Researcher: How does a nanobody grip a surface where clusters of acidic side chains lie beside exposed nonpolar patches? Burying a carboxylate costs energy unless a polar partner replaces its water, while the patches call for close packing. The target is a polymerase, nucleotidyl transferase, from Piscirickettsia salmonis.

The target sequence: MNHGLPERTVKTLQGIFKAHSVVEKVILFGSRAKGNFKEYSDIDLALVGKVDYSLANKVKSEIEESDIPYEVDVCAYAEVDNSAFKKAIDDTGIVFYEK

The starting nanobody: QVQLVETGGGLVQPGGSLRLSCTASGFTISNYKLRWVRQAPGKGLEWLSGIRADDGKATYADSVKGRFTISRDNAKNTLYLQMNSLQPDDTAVYFCAAGQTNPDYYYYYSNRKRYWGQGTQVTVSS

Structure prediction before any mutation:
Amino acid sequence: MNHGLPERTVKTLQGIFKAHSVVEKVILFGSRAKGNFKEYSDIDLALVGKVDYSLANKVKSEIEESDIPYEVDVCAYAEVDNSAFKKAIDDTGIVFYEK
Amino acid sequence: QVQLVETGGGLVQPGGSLRLSCTASGFTISNYKLRWVRQAPGKGLEWLSGIRADDGKATYADSVKGRFTISRDNAKNTLYLQMNSLQPDDTAVYFCAAGQTNPDYYYYYSNRKRYWGQGTQVTVSS
């Protein structure tokens, strides 16, 4: 898996996910999942499980309070209605974390 | 043409001060989450400080807390980093970045706007 993230960043993110037992899996998508990222590229994450907008926003806030230098977006996979957005996740996504 | 441009870097002696500026063109920074990030030679990116888009609250990495102050001037469309008590370990290229969280992210993923500056060199050496 070559998403270009330092081991420290991966550990920080996965530690946050582990604290939320309803998160069964996290999918990384976007440029880092496709392999066409730059050093400063965003981290795009979809939370899979019993996860709604509220929990996705809480996880995003926890990441923003950490020392991760990247811009991070977090969505609840089950609540994605937009077909283009769903396709972006489904076509490019890789499993980043699994409970 | 959309860009962020950092200025104010340079050579400074240990214990000295510099003020970095980051001026936006082609967009208005008031709607963006703003941050400073640096990269020392041969090292990865290090987050230093940020301003939240909604309430303007400033946050800092432990390594710079008490020495660095982030601020913005929306009328001048400019982000600042005041750096005091500089040490050789602060030598790096300093980048500003702006991220607008799309309120319709679930529906308009491709319309998110993220901007990074080219960086300005800060060298702390006697």
């Amino acid at each position: 898996m070559n998403h270009g993230l330092p081991e420290r960043t991966v550990k920080t993110l996965q530690g946050i996910f582990k604290a939320h037992s309803v998160v069964e899996k996290v999918i990384l998508f976007g440029s880092r999942a496709k392999g066409n990222f730059k050093e400063y590229s965003d981290i795009d994450l979809a939370l899979v499980g019993k996860v709604d907008y509220s929990l996705a926003n809480k996880v995003k806030s926890e990441i923003e309070e950490s020392d991760i230098p990247y811009e991070v977006d977090v969505c609840a996979y089950a609540e994605v209605d937009n077909s283009a957005f769903k396709k972006a996740i489904d076509d490019t996504g890789i499993v980043f974390y699994e409970k | 043409q959309v860009q962020l441009v950092e200025t104010g870097g340079g050579l400074v002696q240990p214990g000295g001060s510099l003020r970095l500026s980051c001026t936006a063109s082609g967009f208005t920074i008031s709607n963006y989450k703003l941050r400073w990030v640096r990269q020392a030679p041969g090292k990865g990116l290090e987050w230093l400080s940020g301003i939240r888009a909604d309430d303007g609250k400033a946050t800092y990495a432990d390594s710079v807390k008490g020495r660095f102050t982030i601020s913005r001037d929306n009328a001048k469309n400019t982000l600042y980093l005041q750096m005091n008590s500089l040490q050789p370990d602060d030598t790096a290229v300093y980048f500003c970045a702006a991220g607008q969280t799309n309120p319709d992210y679930y529906y308009y993923y491709s319309n998110r706007k993220r901007y990074w500056g080219q960086g300005t060199q800060v060298t702390v050496s006697s």

Modeller: Every structure and verdict here comes from computation, not from measured binding. Numbering runs sequentially along each chain, without an antibody scheme. Initially, the binder's framework covers the target loop around Pro69, its basic residues meet the acids, and its CDR3 tyrosines lie around target Cys75 and Phe85. Each trial builds on the best design so far and is compared with it.

Researcher: What does G99N do in CDR3?

Modeller: Binder Gly99 only grazes target Glu71. With asparagine, the modelled interface deteriorates, so glycine stays. The variant has no reliable placement; perhaps the loop needs glycine's small size or backbone freedom.

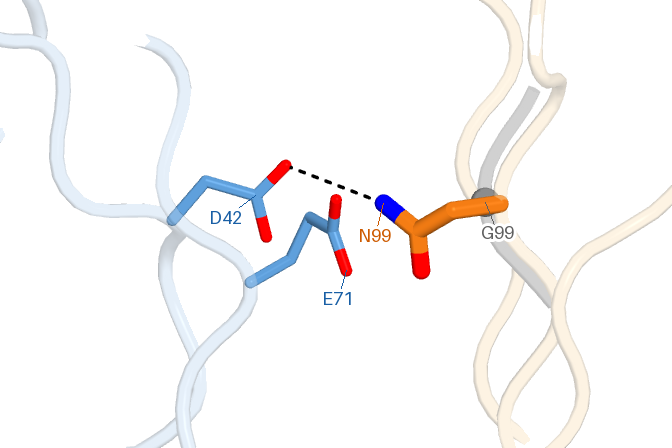
G99N is shown near target Asp42 and Glu71, with the old side chain gray, the new one orange and target residues blue. Here and below, any dashes link polar atoms that lie close in one sampled model; the text follows the consensus of the predictions, so the two can differ.

Researcher: And Y109R, further along that loop?

Modeller: Binder Tyr109 rests against target Phe29 and Phe85 and hydrogen-bonds to Asp44. The modelled interface deteriorates, and tyrosine is retained. Arginine's contacts are uncertain. It could complement an acid, but probably replaces a ring poorly between two phenylalanines.

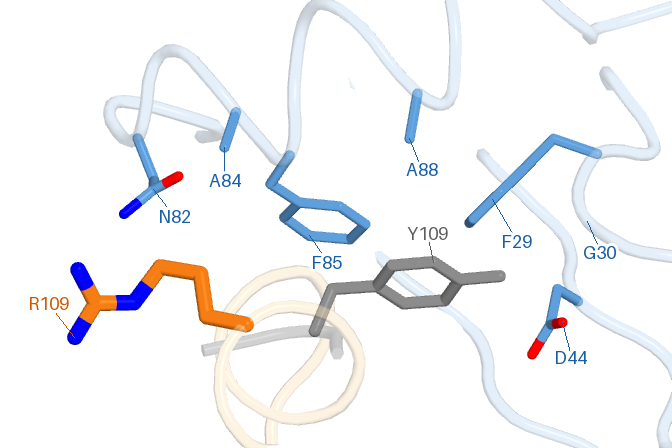
Y109R is overlaid on the earlier pose, near target Phe29, Asp44 and Phe85.

Researcher: What about K33Y+N102F?

Modeller: Lys33, in CDR1, forms salt bridges with target Glu64 and Glu71, while CDR3's Asn102 has no lasting partner. The modelled interface deteriorates, and the pair is dropped. Without a trustworthy pose, neither substitution can be singled out.

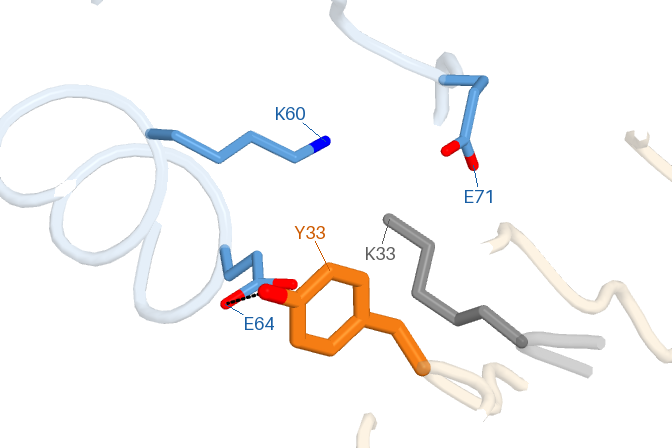
K33Y appears beside target Lys60, Glu64 and Glu71.

Researcher: How does K33Y+P103L+Y107E+R114H fare?

Modeller: Besides binder Lys33, this changes three CDR3 residues. Pro103 has no regular contact, Tyr107 touches and hydrogen-bonds to target Asn82, and Arg114 pairs with target Asp42, Glu71 and Asp73. The modelled interface improves, and all four substitutions carry forward.

Binder Tyr33 lies against target Glu64 and hydrogen-bonds to its backbone. Binder Leu103 reaches target Tyr53, while binder Glu107 holds nothing steadily. Binder His114 sits against target Asp42 and Glu71, hydrogen-bonding to the former. Elsewhere, binder Lys57 gains a salt bridge to target Glu65. The new contacts may outweigh the lost charge pairs, but the credit belongs to the set.

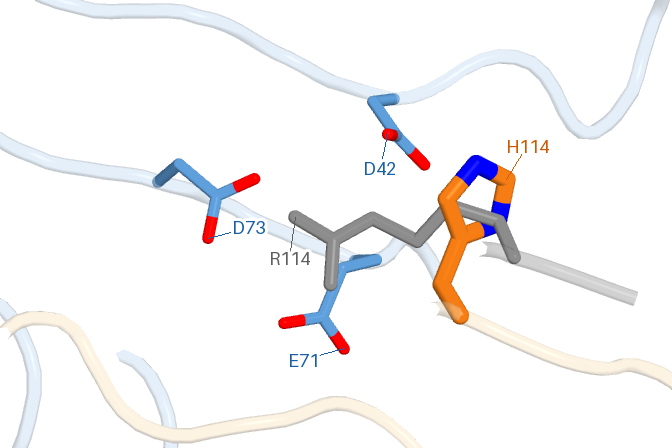
R114H is shown among target Asp42, Glu71 and Asp73.

Researcher: What happens with Y106D?

Modeller: Tyr106, in CDR3, covers target Tyr53 and Cys75 and hydrogen-bonds to the backbone of Ala76. Here the modelled interface deteriorates, so the substitution is not adopted. No dependable pose emerges, but a short, charged side chain plausibly leaves that patch uncovered.

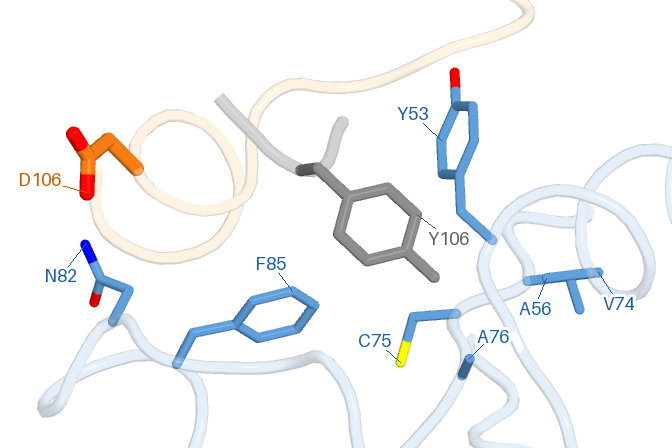
Y106D is overlaid on the earlier pose, near target Tyr53, Cys75 and Ala76.

Researcher: And R52K+N102F+Y106D?

Modeller: Arg52, in CDR2, hydrogen-bonds to target Ser61. Binder Asn102 now contacts target Asn57, Lys60 and Val74, and binder Tyr106 holds the patch just described. The modelled interface improves, making this the best design so far.

Binder Lys52 keeps the hydrogen bond and adds a salt bridge to target Glu65. Binder Phe102 leans on target Asn57, and the backbone of binder Asp106 bonds to target Asn82. Meanwhile, binder Tyr105 takes over target Tyr53 and Cys75. That rearrangement may explain why Y106D is tolerated in this company: a neighbouring ring fills the vacancy.

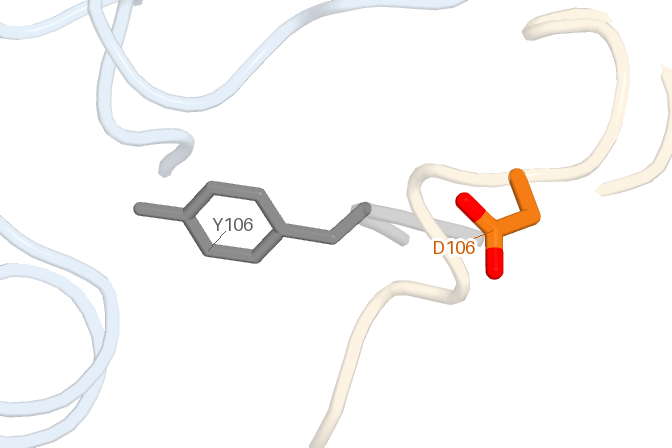
Y106D is shown with the old binder laid onto the new pose, and no target residue near enough to draw.

Researcher: What comes of A58I+Y108F?

Modeller: CDR2's Ala58 has no stable contact, and CDR3's Tyr108 just brushes target Phe85. With this pair the modelled interface improves, and both are kept. Binder Phe108 nestles among target Phe29, Asp73, Val74, Cys75 and Phe85, while binder Ile58 remains unengaged. Losing the hydroxyl probably makes the ring easier to bury, though the trial does not separate the two substitutions.

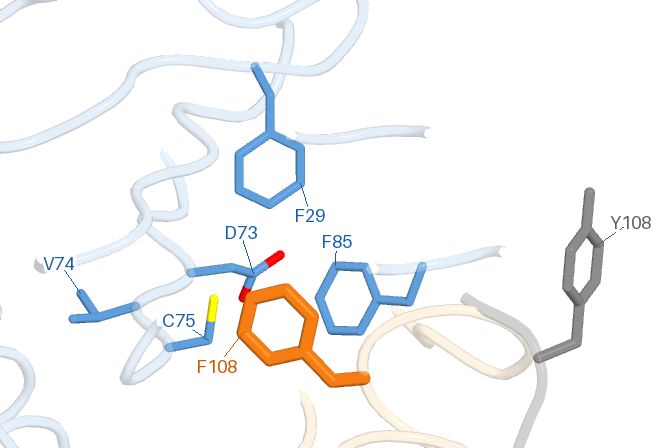
Y108F is shown with the old binder laid onto the new pose, near target Phe29, Cys75 and Phe85.

Researcher: What about Y33I+D104G+Y105D?

Modeller: Binder Tyr33 holds target Glu64, and CDR3's Asp104 skims target Tyr53. Binder Tyr105 contacts target Tyr53, Cys75, Ala76, Glu79, Val80 and Phe85. The modelled interface deteriorates sharply, and the set is discarded. The new contacts cannot be trusted, but removing two engaged rings is a plausible cause.

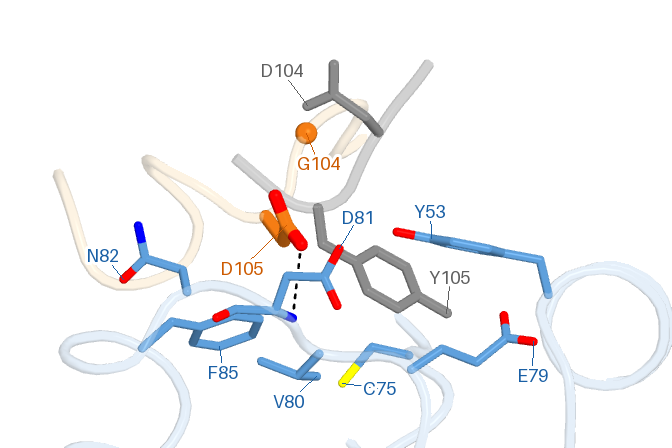
Y105D and D104G appear with target Tyr53, Cys75, Glu79 and Val80.

Researcher: How does K52Y+Y105I turn out?

Modeller: Binder Lys52 engages target Ser61 and Glu65, and binder Tyr105 adds to its packing a hydrogen bond with the backbone of target Ala76. There is a large deterioration in the modelled interface, so neither is replaced. The pose is unresolved. Tyrosine lacks lysine's charge and isoleucine lacks a ring and hydroxyl, so either loss could matter.

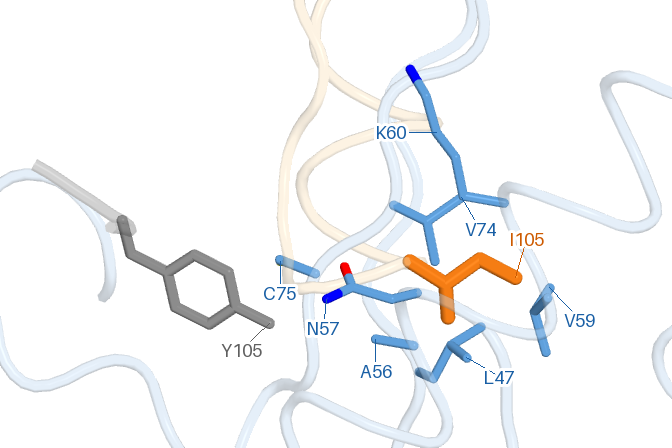
Y105I is overlaid on the earlier pose, near target Ala56, Lys60, Val74 and Cys75.

Researcher: And K52V+R112K?

Modeller: Binder Lys52 pairs with target Glu65, and CDR3's Arg112 with target Asp44 and Asp73. The modelled interface deteriorates greatly, leaving the best design so far unchanged. No placement is convincing. Valine cannot form a salt bridge, and lysine may span two acids less well than arginine's broad guanidinium group.

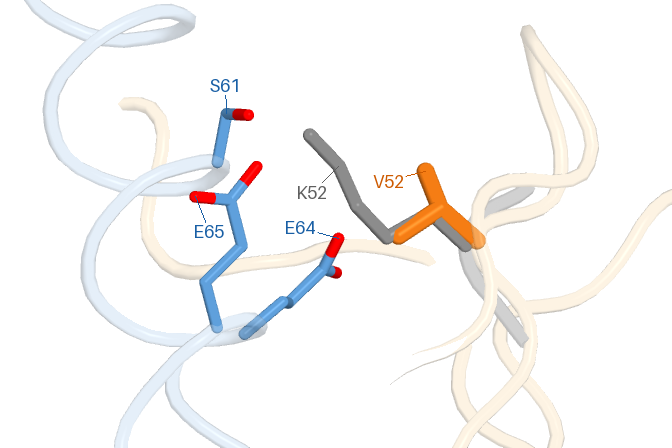
K52V is overlaid on the earlier pose, beside target Ser61, Glu64 and Glu65.

Researcher: What does Y33R+F108Y+H114R do?

Modeller: Binder Tyr33 holds target Glu64, binder Phe108 fills the patch around target Phe29, and binder His114 hydrogen-bonds to target Asp42 and Asp73. The modelled interface deteriorates severely, and none is kept.

Binder Arg33 forms a salt bridge with target Glu71, as binder Arg114 does with target Asp42 and Asp73. However, binder Tyr108 retains only target Asp73 and Phe85. The added charge pairs apparently fail to repay the lost packing and hydrogen bonding.

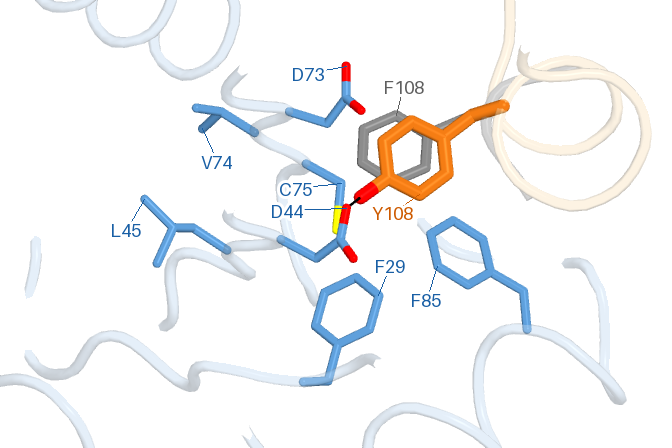
F108Y is shown among target Phe29, Asp73, Val74, Cys75 and Phe85.

Researcher: What about H114R alone?

Modeller: Binder His114 makes those hydrogen bonds while resting against target Asp42 and Glu71. The modelled interface deteriorates, so histidine stays. Arginine keeps that packing and bridges target Asp42 and Asp73, but binder Phe102 loses contact with the latter. The compact ring probably fits better, despite arginine's complementary charge.

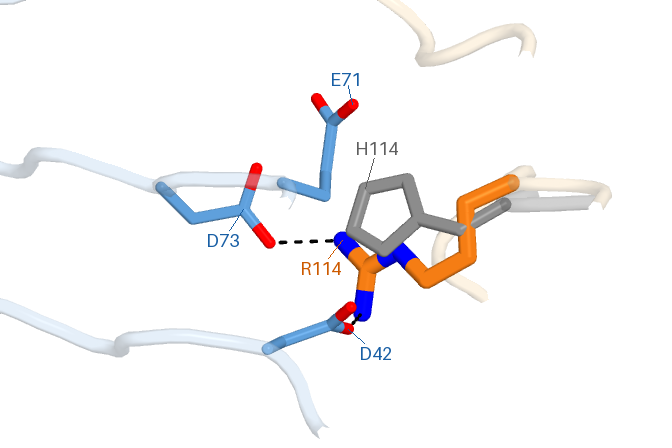
H114R appears beside target Asp42, Glu71 and Asp73.

Researcher: How does Y33W+Y105H+H114T fare?

Modeller: These binder residues engage, respectively, target Glu64, the patch around Cys75, and the acids around Asp42. The modelled interface deteriorates markedly, and the variant is set aside. Its geometry is uncertain, and with three contact regions altered together, the blame cannot be divided.

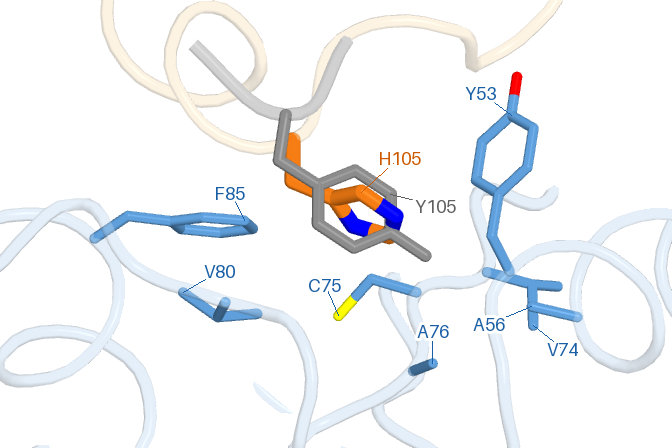
Y105H is shown near target Tyr53, Cys75, Ala76 and Val80.

Researcher: What happens with S110E?

Modeller: Ser110, in CDR3, has no consistent target partner. The modelled interface improves, and glutamate carries forward, although it has no partner either. Binder Thr101 gains a hydrogen bond to target Glu64, binder Leu103 meets target Cys75, and binder Tyr105 bonds backbone to backbone with target Asn82. Other contacts lapse, including that between binder Tyr105 and target Phe85. An indirect shift of the loop is possible, but no direct contact explains the gain.

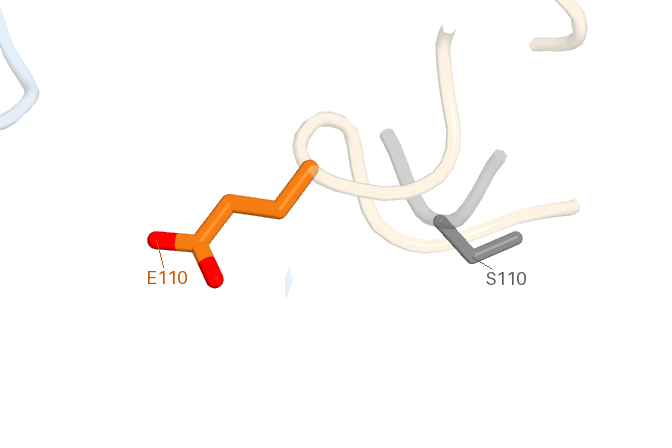
S110E is shown with the old binder laid onto the new pose, and no target residue within drawing range.

Researcher: And T101L?

Modeller: Thr101, in CDR3, makes that hydrogen bond to target Glu64. With leucine the modelled interface deteriorates, so threonine remains. Leucine hardly reaches the glutamate, and its lack of a hydroxyl to offer the acid is the likely cost.

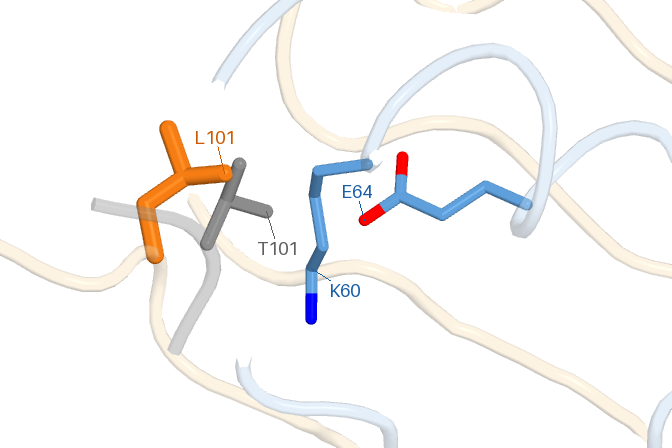
T101L appears near target Lys60 and Glu64.

Researcher: What does R35M do?

Modeller: Arg35, in CDR1, hydrogen-bonds to the backbone of target Pro69 and forms a salt bridge with Glu71. The modelled interface deteriorates steeply, and arginine is retained. The variant cannot be placed reliably, but methionine's side chain can reproduce neither interaction, suggesting that this is a polar anchor.

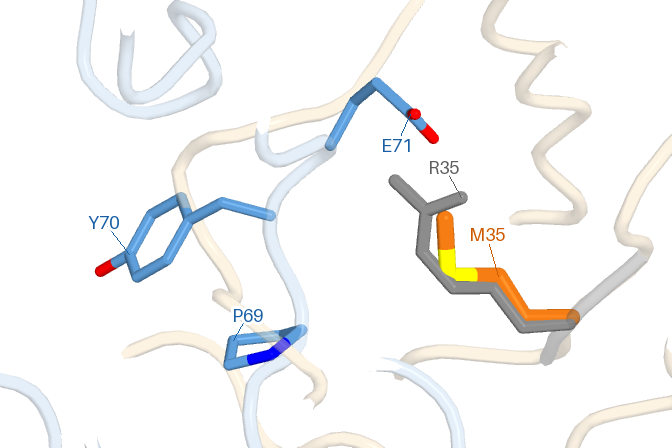
R35M is overlaid on the earlier pose, beside target Pro69, Tyr70 and Glu71.

Researcher: What about K52V+L103Q+Y105F+E107Q?

Modeller: Binder Lys52 holds target Ser61 and Glu65. Binder Leu103 and Tyr105 share target Cys75, with the tyrosine also bonded to target Ala76 and Asn82. Binder Glu107 lightly touches target Asn82 and Phe85. The modelled interface deteriorates by a wide margin, and all four are dropped. No clear pose results; losing the salt bridge, the hydroxyl or leucine's nonpolar contact could each contribute.

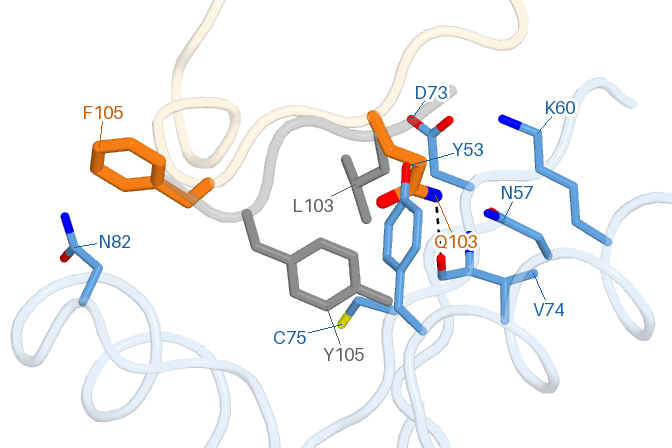
Y105F and L103Q are shown with target Tyr53, Cys75 and Asn82.

Researcher: Which design is best overall?

Modeller: The one reached with S110E, carrying K33Y+R52K+A58I+N102F+P103L+Y106D+Y107E+Y108F+S110E+R114H. Its modelled interface is greatly improved over the start and is predicted with confidence.

Its sequence: QVQLVETGGGLVQPGGSLRLSCTASGFTISNYYLRWVRQAPGKGLEWLSGIKADDGKITYADSVKGRFTISRDNAKNTLYLQMNSLQPDDTAVYFCAAGQTFLDYDEFYENRKHYWGQGTQVTVSS

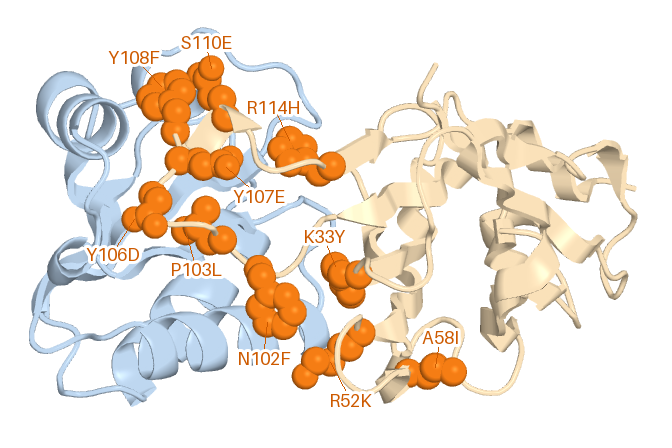
The whole final complex shows the target in pale blue and the binder in pale orange, with side chains that differ from the start as orange spheres.

Researcher: What does this target want from a binder?

Modeller: Along the acidic surface, the predictions favor precisely placed basic residues: binder Arg35 at target Glu71, binder Lys52 and Lys57 at target Glu65, and binder Arg112 at target Glu71 and Asp73. They also favor hydrogen-bonding side chains, with binder Tyr33 and Thr101 at target Glu64 and a compact His114 facing target Asp42.

For packing, they favor framework Val37, Leu45 and Trp47 around target Pro69, along with aromatic rings in CDR3. Binder Tyr105 covers target Tyr53 and Cys75, while binder Phe108 and Tyr109 end up against target Phe85 and Ala88.

Single substitutions argue against methionine at binder position 35, asparagine at 99, leucine at 101, and arginine at 109 or 114. Replacing binder Lys52 or Tyr105 also looks costly, though that evidence comes only from combinations. The predictions discourage removing an engaged ring unless another takes over its patch, and adding arginine simply because the target is acidic.